Mutations in a minibinder against a Phascolarctobacterium Hpt domain

The target is an Hpt domain from Phascolarctobacterium.

Target sequence: MDKFVQTELEGAGVNVEETLRRFMNNEMLMIKFLRKFVDDENMNKLRTLIADKHYNEVLPVAHTLKGISGNLGLIKLYEIFSRMCQDCRNDQYEDLDGLFAQAEANYSKVVEAIKKI

Starting binder sequence: GKEERKAQIEQIAEILARMVMREVVYDIPEEIKKEDKEKYREMLEKQFEKDIKSHIDEFIKGDENYDDDFIKKLKKEIEKIGKKLIKEALAQ

The two are predicted to dock like this:
């Protein structure tokens, strides 16, 4: 993998070594899955739910994004979506706007890094 | 060659099967995993079979490098690996 690209992904919170190992060192396949995350349907749905303040509908979408983040080694996103899931399970919605803002910022960094490969 | 193609199929099958199984295991409640092994096995089998179909379809979508023989062998290998992974999950 290009060292500049690896540094960019790691700076965005991607555990590049562990994720590449999960893809059995198949860089092309890992990149194929990372590119599918650009303009992710679940991110779009979550963005709409937060903007419309439909907080009671967030949990299933955040849960899916947590799973995707875990498989792709997106450490920062995984932590944010885990917290959103925890809050939603406890019917605590006051932090969701802030958590989504953090997720959006990190998602943008990940997307920028992916576009450079 | 024939051996290189077999190795490629086995690698892709392992990656896809493990990816789907991680998602399936993640979605099953911890109390079921610990307290009801028979239900855990049934949920693993049912959900893996359901989810792997869409993952295979998405993987091969729009890629002409994967002919019908490749796909048939990939599905067979994934089925074999899926059974192994379910045993591993139940042993945890």
């Amino acid at each position: 993998m290009d060292k500049f690209v690896q540094t960019e992904l790691e700076g965005a919170g991607v555990n590049v070594e562990e994720t590449l190992r999960r893809f059995m060192n198949n860089e092309m396949l890992m990149i194929k899955f990372l590119r599918k995350f650009v303009d992710d349907e679940n991110m779009n749905k979550l963005r709409t739910l937060i903007a419309d303040k439909h907080y009671n509908e967030v949990l299933p979408v955040a849960h899916t994004l947590k799973g995707i983040s875990g498989n792709l080694g997106l450490i920062k996103l995984y932590e944010i979506f885990s917290r959103m899931c925890q809050d939603c399970r406890n019917d605590q919605y006051e932090d969701l706007d802030g958590l989504f803002a953090q997720a959006e910022a990190n998602y943008s960094k990940v997307v920028e890094a992916i576009k450079k490969i | 060659g024939k051996e290189e193609r077999k190795a490629q199929i086995e690698q892709i099958a392992e990656i896809l099967a493990r990816m789907v199984m991680r998602e399936v295991v993640y979605d099953i409640p911890e109390e079921i995993k610990k307290e009801d092994k028979e239900k855990y096995r049934e949920m693993l089998e049912k959900q893996f079979e359901k989810d792997i179909k869409s993952h295979i379809d998405e993987f091969i979508k729009g890629d002409e490098n994967y002919d019908d023989d490749f796909i048939k062998k990939l599905k067979k290998e994934i089925e074999k690996i899926g059974k192994k992974l379910i045993k591993e999950a139940l042993a945890q």

All structures and binding effects described here are predicted by computation, and none has been measured in a laboratory.

In the starting design, the first reference, M19 on the binder's first helix rests against target residues F23, F33 and N71. What does M19G do?

By the model, this mutant is far more likely to bind, and it becomes the reference. G19 only grazes target N71, and the binder shifts: its I15 reaches target F33, its E23 forms a salt bridge with target K66 and a hydrogen bond with target Y78, and its F59 leaves target L29. Removing the methionine probably gives the helix room to settle differently.

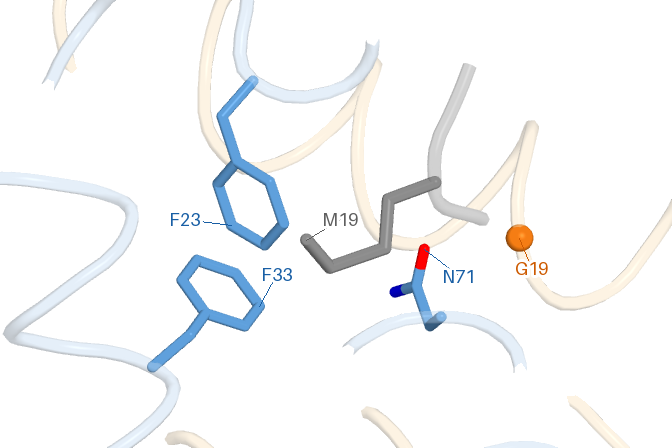
M19G, with the old side chain in gray, the new residue in orange and target residues F23, F33 and N71 in blue. In every panel, a dashed line is a polar contact in that particular model; the discussion ignores those that don't recur across predictions.

In this pose, neither Y26 on the binder's first helix nor K53 on its second keeps a steady contact with the target. How does Y26K/K53E fare?

The double mutant is predicted to be more likely to bind, and both mutations join the reference. Binder K26 hydrogen-bonds to target Y78 and binder R22 to target N71, while binder D27 loses its salt bridge with target K66. The flexible lysine's reach may help, but its effect cannot be separated from that of E53, which has no lasting target contact.

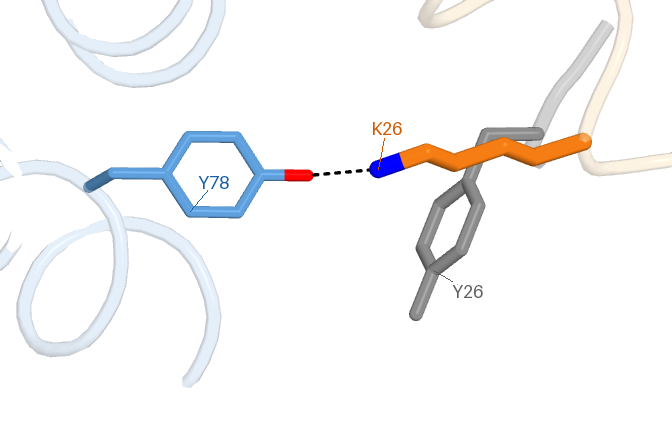
Y26K beside target Y78.

Binder R22, on the first helix, hydrogen-bonds to target N71 and lies against the target's own R22, despite their like charges. What follows from R22K?

The model makes binding far less likely, so arginine stays. Lysine keeps the positive charge near target R22 but loses both the packing and the hydrogen bond, and binder D51 comes away from target H63. Arginine's broad, flat end may offset the repulsion in a way that lysine's small amine cannot.

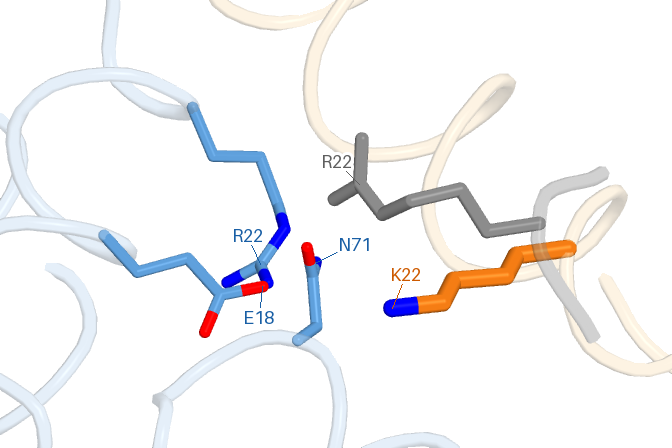
R22K with target E18, R22 and N71.

Binder P29 and K61 both lie in loops. P29 has no regular target partner, while K61 leans on target E41 and forms a salt bridge with it. What happens with P29F/K61E?

This mutant is computed to be much less likely to bind and is set aside. It cannot be placed reliably on the target, so its contacts are unknown. Glutamate could repel target E41, and losing proline could loosen a loop, but neither mutation is tested alone.

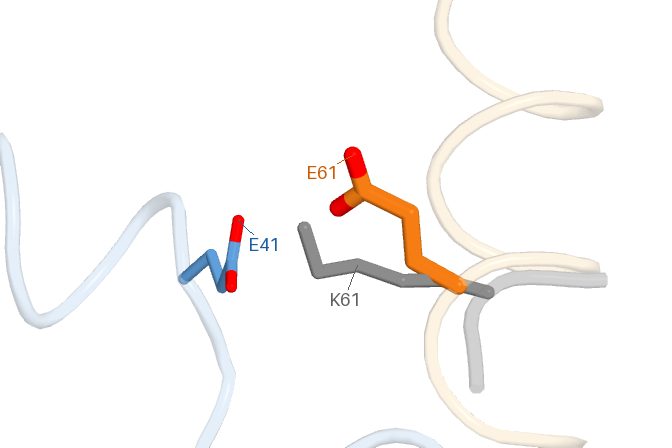
K61E near target E41, with the mutant laid onto the reference pose.

On the binder's first helix, Q11 touches target M24 and hydrogen-bonds to target N26, both loop residues. How does Q11F compare?

Binding becomes far less likely, by the model, and the reference keeps glutamine. No dependable arrangement of the complex emerges. One possible reason is that a rigid aromatic ring is too bulky to fit beside this target loop.

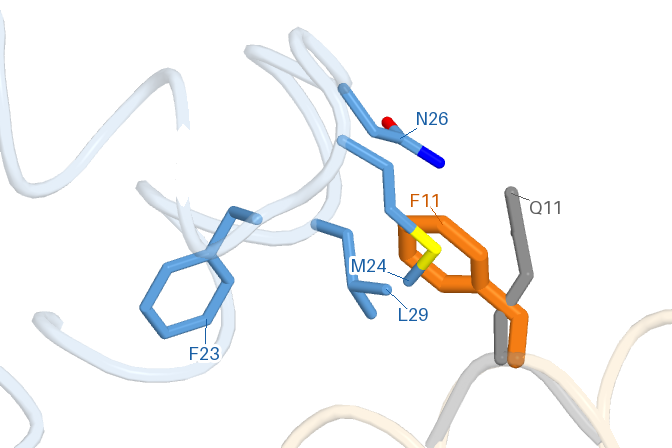
Q11F laid onto the reference pose, with target F23, M24, N26 and L29.

Binder K26 hydrogen-bonds to target Y78, and Y66, in a binder loop, lies along target K32 and hydrogen-bonds to it. What is the effect of K26L/Y66K?

The pair leaves the design far less likely to bind in the prediction, and neither mutation is kept. The pose is too uncertain to show new contacts. Leucine's side chain cannot hydrogen-bond, and lysine would put a positive charge beside target K32, so either change or both may be responsible.

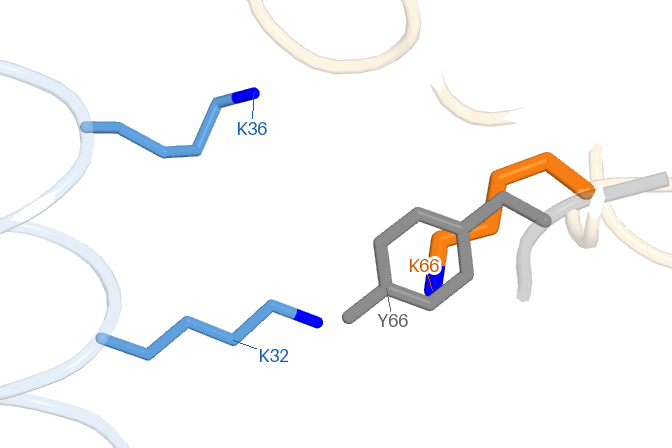
Y66K with target K32 and K36.

Q8, early in the binder's first helix, only brushes target K32. What does Q8M do?

The model finds the mutant about as likely to bind as the reference, which stays unchanged. Methionine makes no persistent target contact, suggesting that this position is too peripheral for a hydrophobic side chain to become buried against the target.

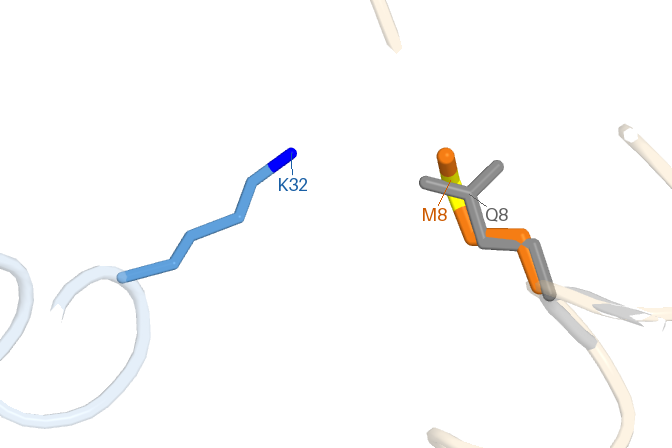
Q8M near target K32.

F59, on the binder's second helix, sets its ring against target F33 and has a backbone hydrogen bond with target K36. How does F59D turn out?

It is far less likely to bind, according to the model, and is dropped. The binder takes a different pose, with D59 touching target L29 and K32, forming a salt bridge with that lysine and a backbone hydrogen bond with target N26. A small, charged side chain probably suits the hydrophobic surface at target F33 poorly, and the new contacts do not appear to compensate.

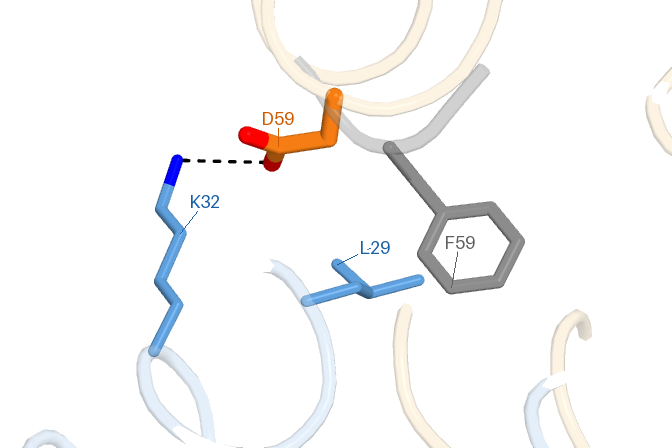
F59D with target L29 and K32, the reference binder laid onto the new pose.

Its neighbor in the binder, E58, touches target I68 and sits close to target D40. What comes of E58I?

By the model, binding is more likely, and this mutant becomes the reference. I58 nestles against both target residues, plausibly relieving the repulsion between acids while giving I68 a nonpolar partner. Elsewhere, binder Q11 gains packing with target N26, and binder Q47 and H55 hydrogen-bond to target H63 and N71, respectively. Binder I15 loses touch with target L29 and F33, and binder L16 also leaves F33.

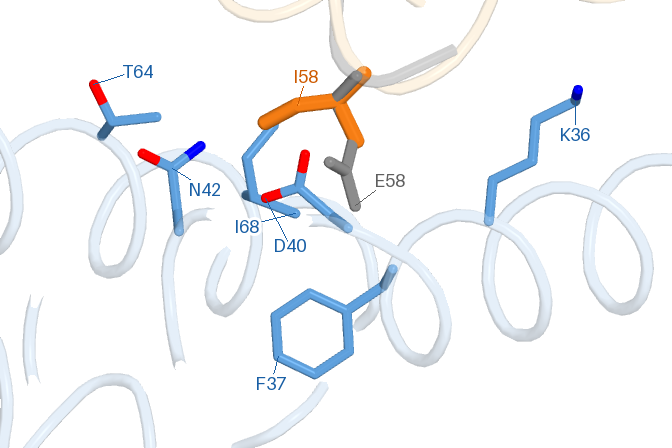
E58I among target K36, F37, D40, N42, T64 and I68.

S54, on the binder's second helix, just skims target T64. Does S54D change the prospects of binding?

The predicted likelihood hardly moves, and serine is retained. Aspartate presses against target T64 and hydrogen-bonds to it. The cost of drawing water away from a charged group may cancel what that bond provides.

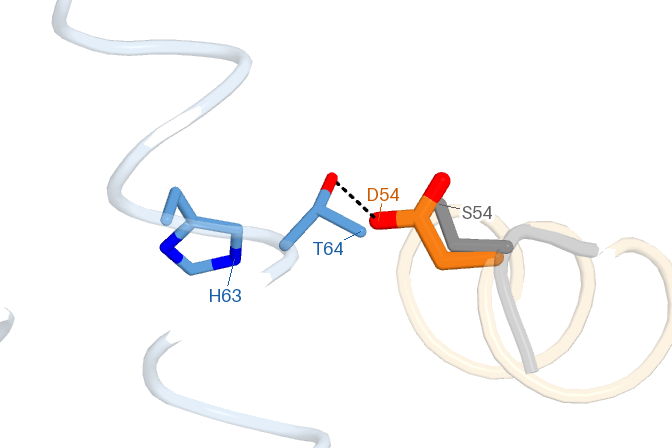
S54D with target H63 and T64.

N65, in a binder loop, makes only glancing contact with target K32. What results from N65D?

The mutant is about equally likely to bind, by the model, so the reference stands. D65 does form a salt bridge with target K32. Such pairs often add little when exposed to water, which may be the case here.

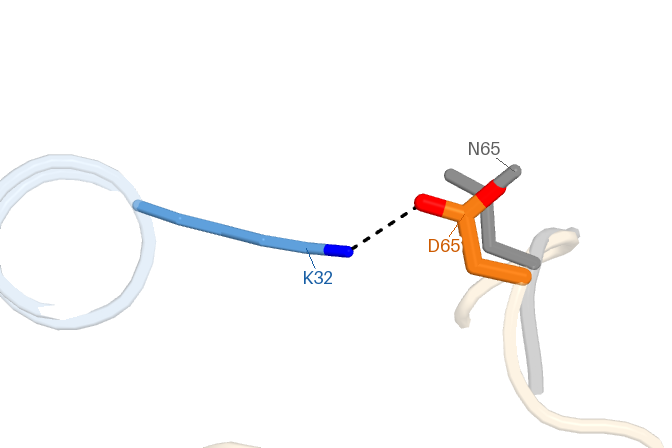
N65D beside target K32.

In the current reference, binder F59 sits among target F33, I68 and L72. How does F59L fare?

The computed chance of binding is much the same, and phenylalanine stays. Leucine holds on to target F33 and I68 but not L72. Binder I60 now meets target F33, while binder I15 leaves target M24. Taken with F59D, this suggests that hydrophobic character matters more here than an aromatic ring.

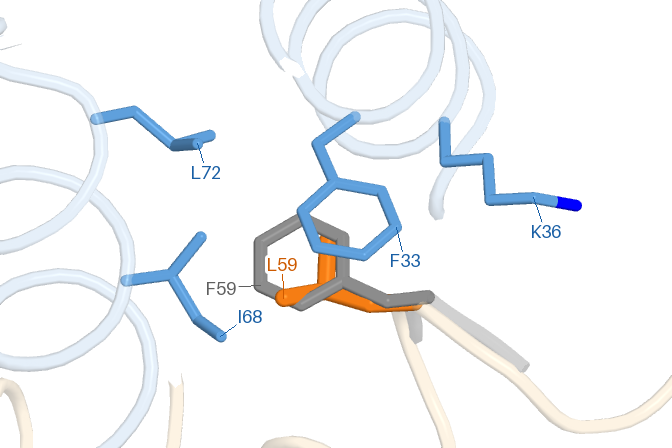
F59L with target F33, K36, I68 and L72.

On the binder's first helix, I12 rests on target L29 and V20 scarcely reaches target N71. What does I12F/V20Y do?

The model rates this mutant far less likely to bind, and it is not carried forward. Each new residue makes much the same contact as the old one. Binder I60 gains target F33, but binder I15 loses target M24, and the hydrogen bonds from binder K26 and Q47 to target Y78 and H63 disappear. The larger rings may disturb how the helices sit, though neither can be singled out.

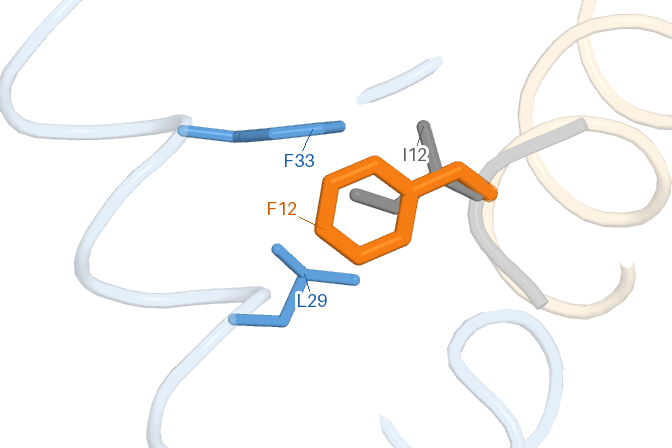
I12F with target L29 and F33.

E49 lies in the binder's second helix, without a stable target contact. What happens with E49P?

Binding is predicted to be about as likely as before, and the reference is unchanged. Proline likewise finds no target partner; binder I60 picks up target F33, and binder Q47 loses its hydrogen bond to target H63. Proline usually strains a helix, and the contacts do not explain why it is tolerated here.

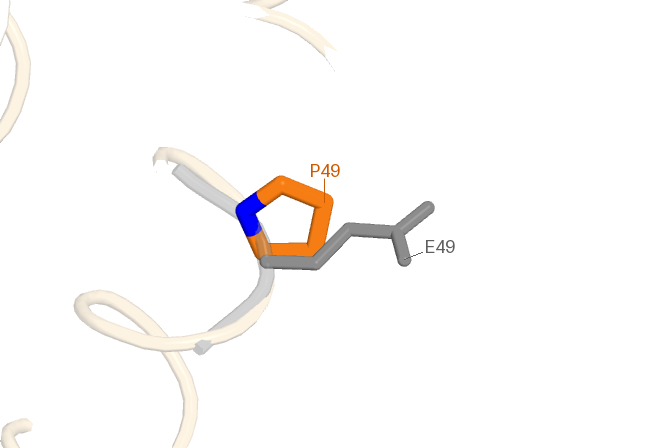
E49P, with no target residue close enough to be drawn.

Binder E23, on the first helix, lies against target Y78 and hydrogen-bonds to it. How does E23M compare?

By the model, the likelihood of binding stays roughly level, so glutamate remains. Methionine touches target G70 and Y78. Binder R22 regains a hydrogen bond to target N71 that the current reference lacks, and binder D27 forms a salt bridge with target K66. These gains may balance the lost bond to Y78.

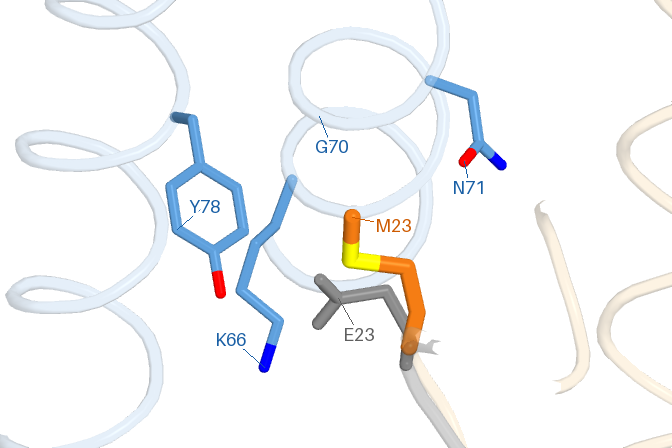
E23M with target K66, G70, N71 and Y78.

H55, on the binder's second helix, covers target G67 and I68 and hydrogen-bonds to target N71. What is the effect of H55Y?

The mutant comes out about as likely to bind in the model, and histidine is kept. Tyrosine preserves those contacts and adds a hydrogen bond to the backbone of target G67, while binder R22 again bonds to target N71. Either polar ring seems able to fill this role.

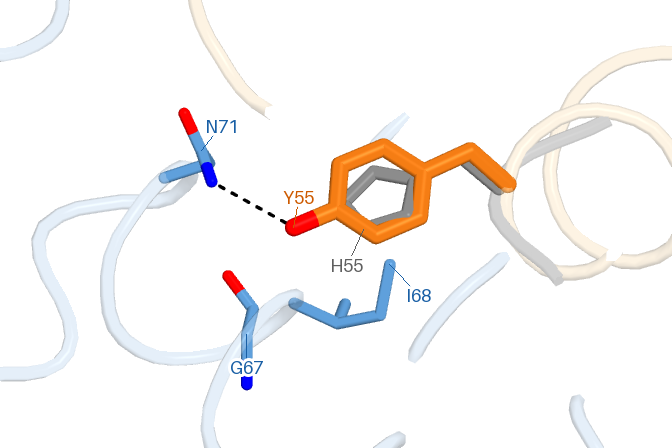
H55Y with target G67, I68 and N71.

Binder Q11 now lies against target M24 and N26, still hydrogen-bonding to the latter. What does Q11I do?

Its modelled chance of binding is essentially that of the reference, which keeps glutamine. Isoleucine touches target M24 but gives up N26, and binder I15 slips off M24. The hydrogen bond thus looks dispensable, making size or shape the likelier difficulty with Q11F.

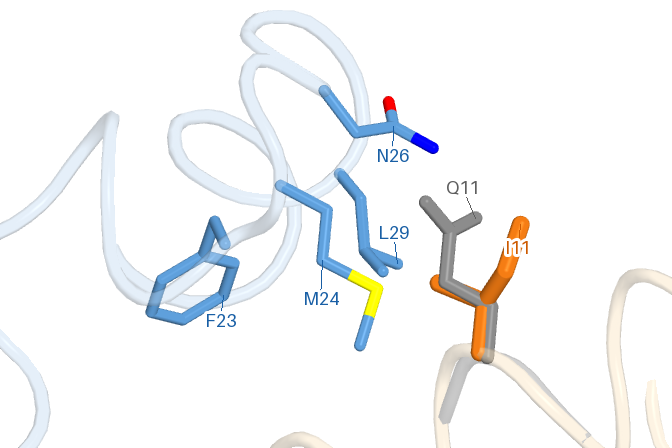
Q11I with target F23, M24, N26 and L29.

The best design overall carries M19G/Y26K/K53E/E58I. By the model, it is far more likely to bind than the starting design, and its interface is predicted with confidence.

Final binder sequence: GKEERKAQIEQIAEILARGVMREVVKDIPEEIKKEDKEKYREMLEKQFEKDIESHIDIFIKGDENYDDDFIKKLKKEIEKIGKKLIKEALAQ

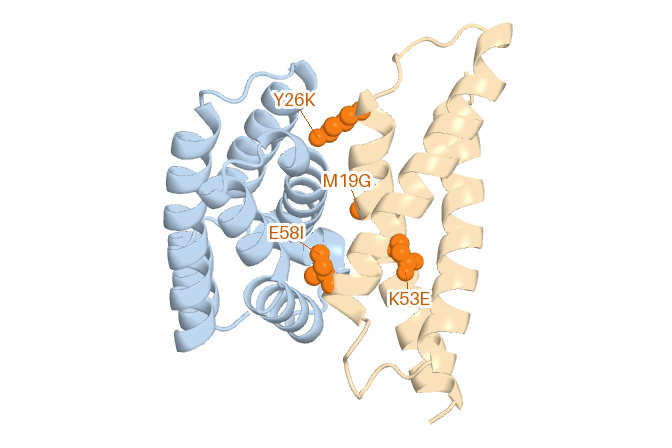
The whole final complex, with the target in pale blue, the binder in pale orange and the side chains that differ from the start as orange spheres.

Against this target, the predictions favor hydrophobic side chains at binder positions 58 and 59, facing target F33, I68 and L72: isoleucine at 58, and phenylalanine or leucine at 59. Beside them, a hydrogen-bonding ring at 55, histidine or tyrosine, suits target G67, I68 and N71. On the first helix they favor glycine over methionine at 19, arginine over lysine at 22, and a medium-sized residue at 11, which joins binder I12, E14 and I15 along the target surface from F23 to L29. Lysine at 26, favored in combination with glutamate at 53, reaches target Y78, as does either glutamate or methionine at 23. Polar contacts complete the modelled interface, from binder Q47 and D51 to target H63, and from binder D63 and Y66 to the target's K32 and K36 patch.

The predictions argue against an acid at binder position 58 or 59, phenylalanine at 11, and the combinations P29F/K61E, K26L/Y66K and I12F/V20Y. An added hydrogen bond or salt bridge, as at 54 or 65, does not by itself make predicted binding more likely.